# Shaping a minibinder for DNA-3-methyladenine glycosylase II

The starting design is a 64-residue minibinder that lays two helices and nearby loops against bacterial DNA-3-methyladenine glycosylase II. All structures and binding effects here are computed, not measured.

Target: MTHFLRNQADLEAALAELIRHDPRLQPVAEKAGPFDLRQREPGYAGLCAIVCGQQLSTASAAAIRARLLAAFQPFHHDTVRKARTDKLKRLGLSTAKIKAIREIGKAVADGAIDLNAVGEMDADVAHQALVALHGIGPWTADIYLLFCLGHADAFPAGDLAVQEAARIAFDLPKRPDAKALTKLAEAWRPWRGVAAHLLWAYYHVVKRREGISLEPGKAKPRAKSKTKTKTKTKSAPKKPKKPAIAKKAKRKKTNG

Starting design: QEELSEEEFIQALAKEMAKDLKKEYGVSDDEFNFDTFDFDSDDDSEVARELKSFNFILRPRFLD

The predicted pose of the binder on its target:
């Protein structure tokens, strides 16, 4: 059964279910504190906004999205896919992004995919259907499912922030790669998307505390942070060599 | 003492992650320098692409 996060109440109920599936997430949720459900527009406009804005600065992504929405009213797969290449280039799109949004628009027009109904599928099936679209990789597919369709079980195992959050939350020696994180996330079915939202919120909170806790006149070694002492003692007989640094499960590009 | 703005905070996270990615991919400081990195460049190296996605998803209004 496919679950959806439509509003804050859905998120809160699904988070309780996730924690019942994996009680190890209870302290993670406590540290994250309450957080708002992030949602974005579904359908062709939503997917194209991700495709066109990904791999750009936040300001440039917002500017391109604004120009696209102003140029196409409504932003519809038929008008956008038929637009002239030079018009799309003047809006700031690369040749690769132009090809992607046209091919997506054609797939929608031909009925090869329904960008709303695809979210009713099992997460793995929906993921595969989206990755089959030209220009859509695994990360983009899962971001669309999570934020535009509210899919509760889509899981972006290749996302660096989710990977690092998992390392911190579970005291792992290294940042897990997509394969390792996919395996870890099996325990969270059918709520893996809820876990991703939680891990992003957790990451933000933990990093903000750690990164800004030092006062200028009271600077303290970061290695002596009370919340990090346990983690570091496991890695630290210390050694120079080691690089202490570790720190970590490094990200690996197996799929993503 | 003042807290970092959200933008400054996310930039600091990206810089920290860039160090980790450079080690992971075996990339030297001469090959990738975060202080001169342009998020809008056509650089599609593994480090650059991953940092761009990292920066994109962490913003509170990433599709706005």
């Amino acid at each position: 059964m496919t679950h959806f996060l439509r509003n804050q109440a859905d998120l809160e109920a699904a988070l309780a279910e996730l924690i019942r599936h994996d009680p190890r997430l209870q302290p993670v949720a406590e540290k994250a504190g309450p957080f708002d459900l992030r949602q974005r527009e579904p359908g062709y406009a939503g997917l194209c906004a991700i495709v066109c804005g990904q791999q750009l600065s936040t300001a440039s992504a917002a500017a391109i999205r604004a120009r696209l929405l102003a140029a196409f009213q409504p932003f519809h797969h038929d008008t956008v896919r038929k637009a002239r290449t030079d018009k799309l280039k003047r809006l700031g799109l690369s040749t690769a992004k132009i090809k992607a949004i046209r091919e997506i628009g054609k797939a929608v027009a031909d009925g090869a995919i329904d960008l709303n109904a695809v979210g009713e599928m099992d997460a793995d099936v929906a993921h595969q259907a989206l990755v089959a679209l030209h220009g859509i990789g695994p990360w983009t597919a899962d971001i669309y499912l999570l934020f535009c369709l509210g899919h509760a079980d889509a899981f972006p195992a290749g996302d660096l922030a989710v990977q690092e959050a998992a390392r911190i939350a579970f005291d792992l020696p290294k940042r897990p790669d997509a394969k390792a994180l996919t395996k870890l996330a099996e325990a969270w079915r059918p709520w893996r998307g809820v876990a991703a939202h939680l891990l992003w919120a957790y990451y933000h909170v933990v990093k903000r505390r750690e990164g800004i806790s030092l006062e200028p006149g009271k600077a303290k070694p970061r290695a002596k942070s009370k919340t990090k002492t346990k983690t570091k003692t496991k890695s630290a007989p210390k050694k120079p060599k080691k690089p202490a640094i570790a720190k970590k499960a490094k990200r690996k590009k197996t799929n993503g | 003492q003042e807290e970092l703005s959200e933008e400054e905070f996310i930039q600091a996270l990206a810089k920290e992650m860039a160090k980790d990615l450079k080690k992971e991919y075996g990339v030297s400081d001469d090959e990738f320098n975060f202080d001169t990195f342009d998020f809008d460049s056509d650089d599609d190296s593994e480090v650059a692409r991953e940092l761009k996605s990292f920066n994109f998803i962490l913003r509170p209004r990433f599709l706005d």

The binder's first helix runs along target His204, Lys207 and Arg208 toward Leu160 and Arg175. Its second helix meets a largely hydrophobic surface that includes target Trp139, Phe147 and Tyr203. Each mutant is made from, and compared with, the template: the best design so far.

## The two helices

Problem: Binder Asn55 grazes target Leu56, Ser57 and Thr58, while binder Phe56 nestles against target Ile50, Gly53, Gln54 and Trp139. What do N55Q and F56H do together?

Solution: They are predicted to be severely damaging. No reliable binding arrangement emerges. Polar histidine may suit the phenylalanine's niche poorly, but neither change is tested alone.

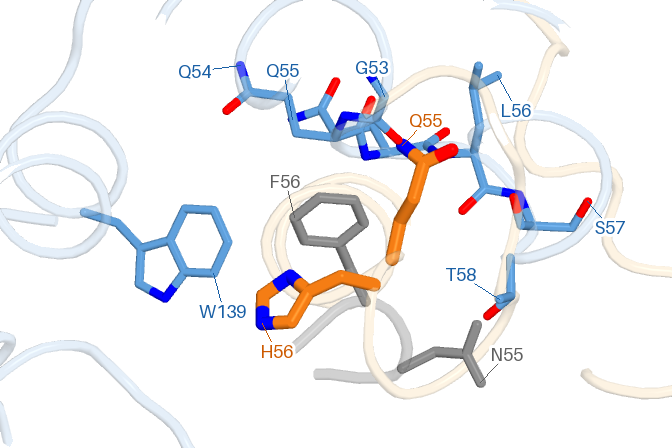
N55Q and F56H near target Gly53 to Thr58 and Trp139, with old side chains gray, new ones orange and target residues blue. Each close-up shows one of several predicted models, with close polar atoms joined by dashes; the text goes by what most predictions agree on, which may be fewer bonds.

Problem: Binder Met17 rests on target Leu160 and Glu164, and binder Lys52 on target Gln55. How does a mutant with M17I and K52T fare?

Solution: The pair is expected to hurt badly, and the binder cannot be placed with confidence. Both replacements branch close to the backbone, which might cost reach or helix stability.

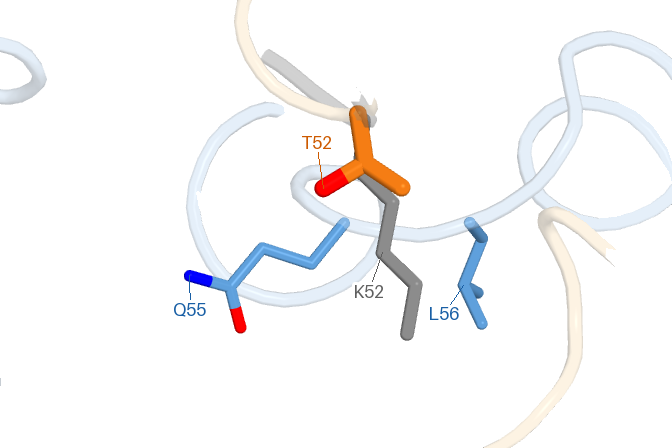
K52T beside target Gln55 and Leu56.

Problem: Binder Glu24 forms a salt bridge with target Arg175. What follows from E24M?

Solution: The change is predicted to be tolerated, without benefit, so the template stays. Methionine only brushes the arginine, and the binder shifts, shedding some packing elsewhere. This salt bridge appears dispensable.

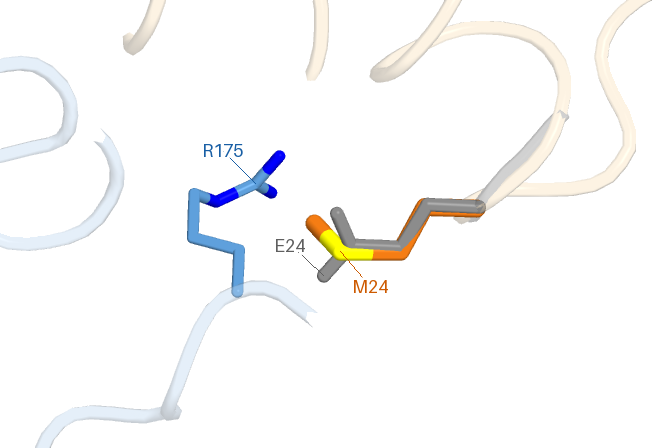
E24M beside target Arg175.

Problem: Binder Ser53 lies against target Trp139. What is the effect of S53Q?

Solution: It is expected to help, and this mutant becomes the template. The binder shifts, with Gln53 still on the tryptophan. The longer side chain may cover the ring better, though no new partner explains the gain.

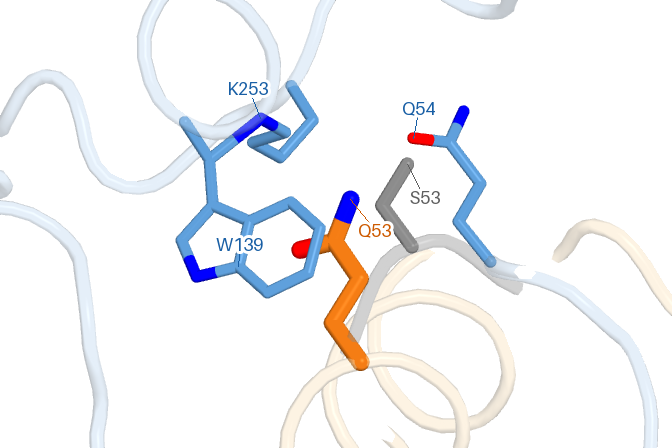
S53Q with target Gln54, Trp139 and Lys253.

Problem: Binder Glu46 skims target Lys252. Binder Arg59 touches and hydrogen-bonds to target Thr58, and its backbone bonds to target Arg38. What comes of E46P with R59Q?

Solution: The combination is predicted to be advantageous, and both changes enter the template. In a shifted pose, Pro46 meets target Lys250 and Gln59 stays against target Thr58. Proline might steady the helix's beginning, or removing arginine might suit a positively charged neighborhood; their contributions cannot be separated.

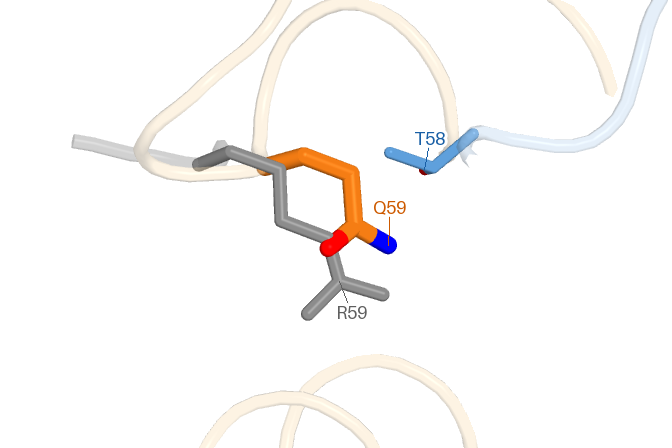
R59Q beside target Thr58.

## Around target Leu160, Tyr203 and Arg208

Problem: Binder Met17 now contacts target Leu160, Glu164 and Arg175. How does M17Y compare?

Solution: This change is expected to hurt greatly. Tyrosine keeps only target Leu160, and the displaced binder loses the salt bridge from its Glu16 to target Lys207. A rigid ring probably cannot fit where flexible methionine does.

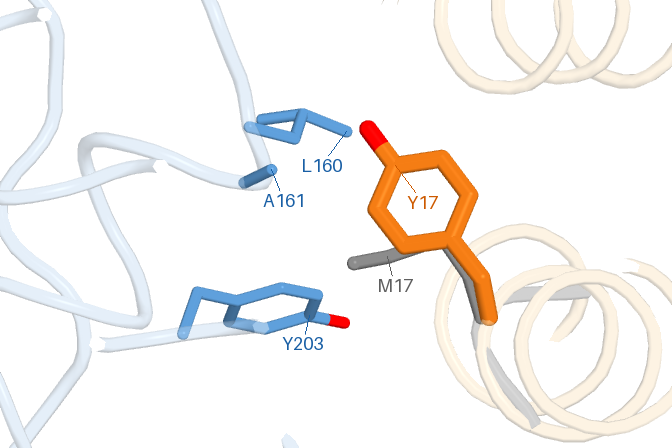
M17Y with target Leu160, Ala161 and Tyr203.

Problem: Binder Leu58 sits against target Ala161 and Tyr203. What does L58H do?

Solution: It is predicted to be damaging. Histidine keeps target Ala161 but trades Tyr203 for His204, which loses its hydrogen bond with binder Glu6. The site seems to prefer an aliphatic side chain to a polar ring.

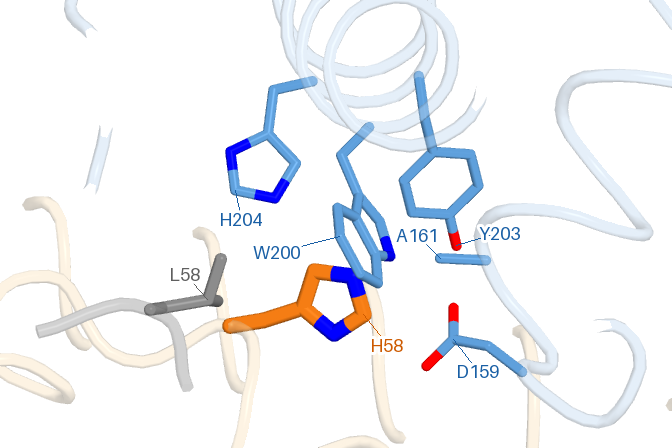
L58H among target Ala161, Tyr203 and His204.

Problem: Binder Ser5, in the opening loop, makes glancing contact with target Arg208. Does S5K matter?

Solution: The prediction is neutral, and the template is kept. Lysine finds no steady partner. Binder Leu4 loses its backbone bond to target Arg208 while binder Glu24 gains contact with target Arg251, perhaps an even trade.

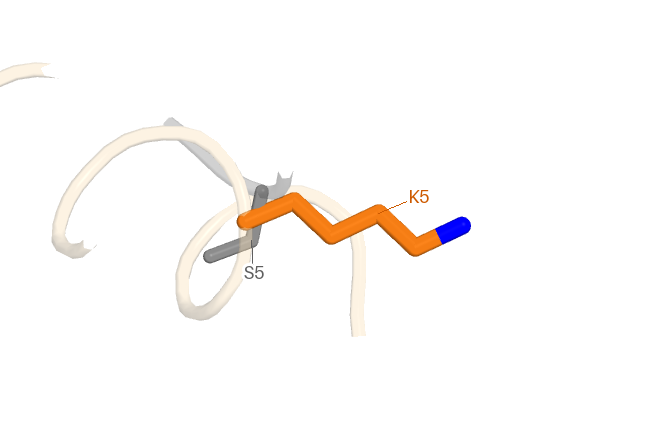
S5K, with no target residue near enough to draw.

Problem: Binder Glu16 pairs with target Lys207, close to the like-charged Glu210. Binder Phe54 presses on target Leu160, Ala161 and Tyr203. What happens with E16D and F54H?

Solution: Together they are predicted to be highly damaging. The shorter Asp16 scarcely reaches the lysine, and His54 retains only target Leu160. The lost salt bridge, the reduced hydrophobic packing or both could be responsible.

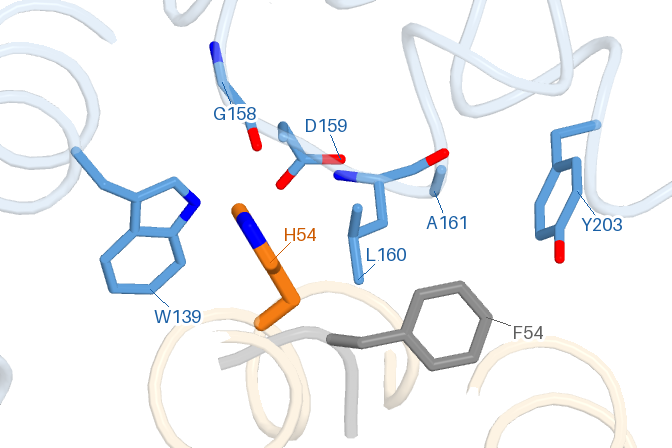
F54H with target Trp139, Leu160, Ala161 and Tyr203.

Problem: Binder Leu13 leans on target Tyr203 and Lys207, and binder Asp20 forms a salt bridge with target Arg175, near Glu164. How do L13Y and D20E fare?

Solution: These changes are expected to hurt substantially. Glu20 keeps the same partners and Tyr13 adds a hydrogen bond to the backbone of target His204, but binder Phe9 leaves target His204 and Lys207. Tyrosine may crowd its neighbor, although the double mutant cannot establish that.

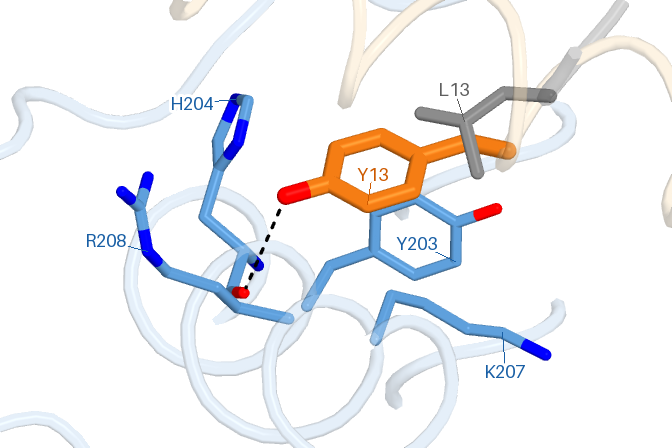
L13Y with target Tyr203, His204, Lys207 and Arg208.

## The binder's ends and second helix

Problem: The binder's terminal Asp64 lightly touches target Arg65. What results from D64N?

Solution: It is predicted to be tolerated, with no real gain, and is not carried forward. Asparagine merely skims target Gln39, Arg40 and Arg65, suggesting that side-chain charge matters little here.

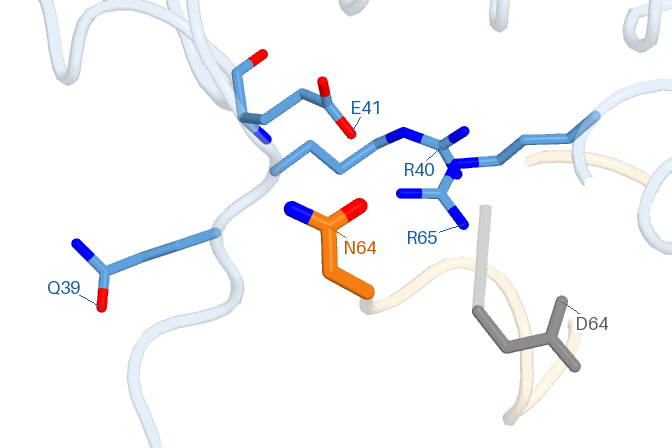
D64N near target Gln39, Arg40, Glu41 and Arg65.

Problem: Binder Phe54 spans target Leu160, Ala161 and Tyr203. What does F54Q do alone?

Solution: Even alone, it is predicted to be very damaging. No dependable pose remains. This patch likely needs a large hydrophobic side chain, which also fits the earlier mutant containing F54H.

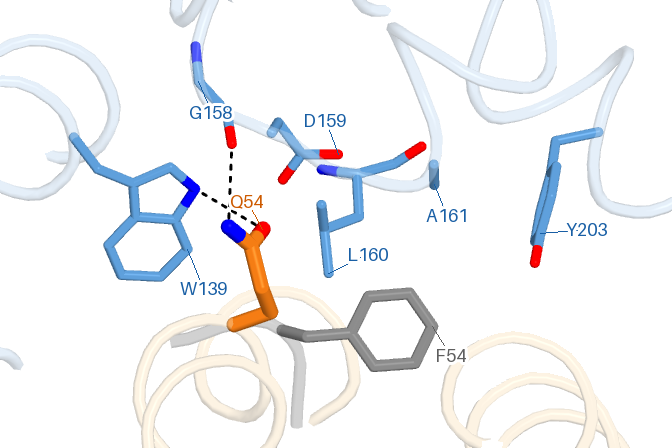
F54Q with target Trp139, Leu160, Ala161 and Tyr203.

Problem: Binder Leu58 contacts target Ala161 and Tyr203. What about L58Y?

Solution: Tyrosine is expected to hurt severely. It adds contacts with target Trp200 and His204 and a hydrogen bond to the tryptophan's backbone, but binder Met17 and Asp20 lose target Arg175. As with histidine, fitting a ring here appears to dislodge the first helix.

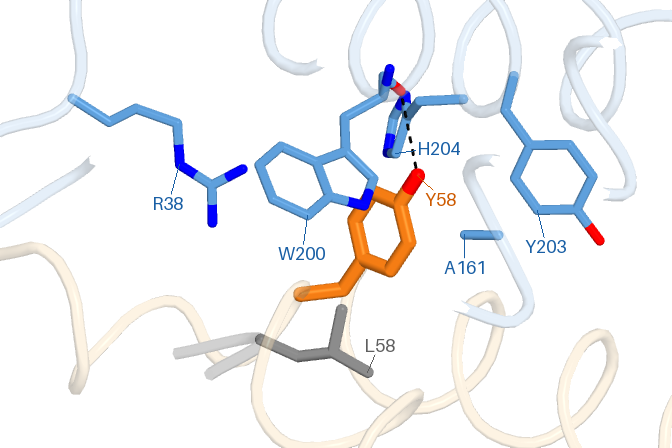
L58Y among target Ala161, Trp200, Tyr203 and His204.

Problem: The backbone of binder Leu4 hydrogen-bonds to target Arg208, and binder Phe54 covers target Leu160, Ala161 and Tyr203. What follows from L4F with F54S?

Solution: This mutant is predicted to be strongly impaired. Phe4 only grazes target Arg208, Ser54 hardly reaches target Leu160, and binder Met17 slides onto target Ala161 and Tyr203. Given F54Q, losing Phe54 is a plausible cause, though L4F may contribute.

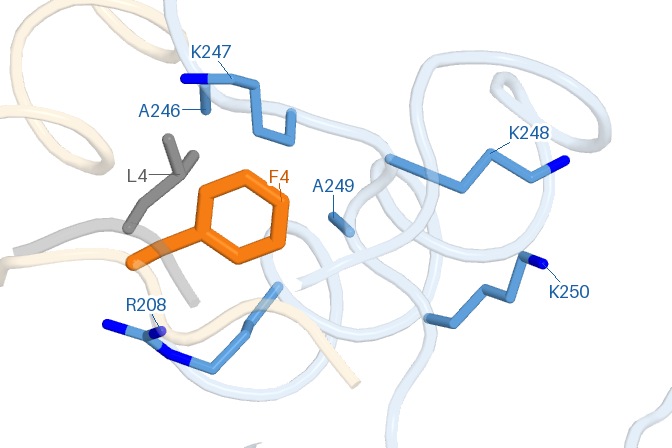
L4F near target Arg208 and Ala246 to Lys250.

Problem: Binder Pro60, in the second helix, just brushes target Arg40. What is the effect of P60L?

Solution: Leucine is expected to help, and this mutant becomes the template. Leu60 settles against target Arg40 and Phe147, and its backbone bonds to target Arg38. Binder Arg61 gains hydrogen bonds to target Asp36 and Arg38, while binder Ile57 and Phe62 give up backbone bonds to that loop. Replacing proline supplies a backbone NH and more hydrophobic surface, which probably permits the rearrangement.

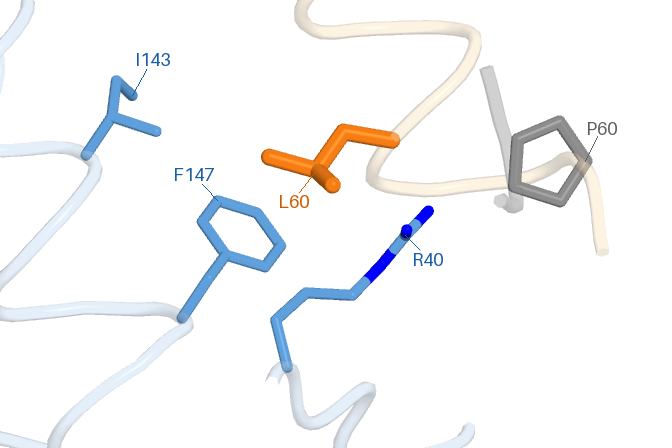
P60L with target Arg40, Ile143 and Phe147.

## The whole interface

The best design carries E46P, S53Q, R59Q and P60L. Together they are predicted to be highly advantageous over the start, with a confidently modelled interface.

Final design: QEELSEEEFIQALAKEMAKDLKKEYGVSDDEFNFDTFDFDSDDDSPVARELKQFNFILQLRFLD

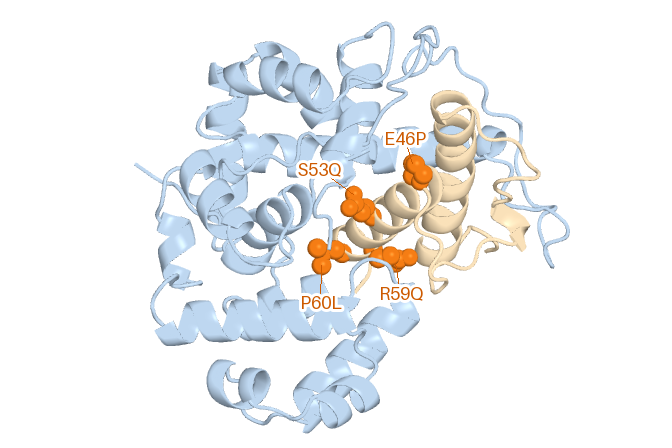
The final complex, with the target pale blue, the binder pale orange and changed side chains as orange spheres.

The predictions favor a hydrophobic face on the binder's second helix: Phe54 against target Leu160, Ala161 and Tyr203, leucine at binder position 58, and another at 60 reaching target Phe147. Beside target Trp139, they prefer glutamine to serine at binder position 53. Binder Phe56 and Ile57 also pack there, although neither is tested alone, and Pro46 and Gln59 are supported only as a pair.

On the first helix, they favor flexible Met17 against target Leu160, and probably keeping binder Glu6, Phe9, Leu13 and Glu16 along the target helix bearing Lys207. Binder positions 5, 24 and 64 appear permissive. The predictions discourage polar replacements for Phe54 and rings at 17 or 58, where even added local contacts can come at the expense of the wider interface.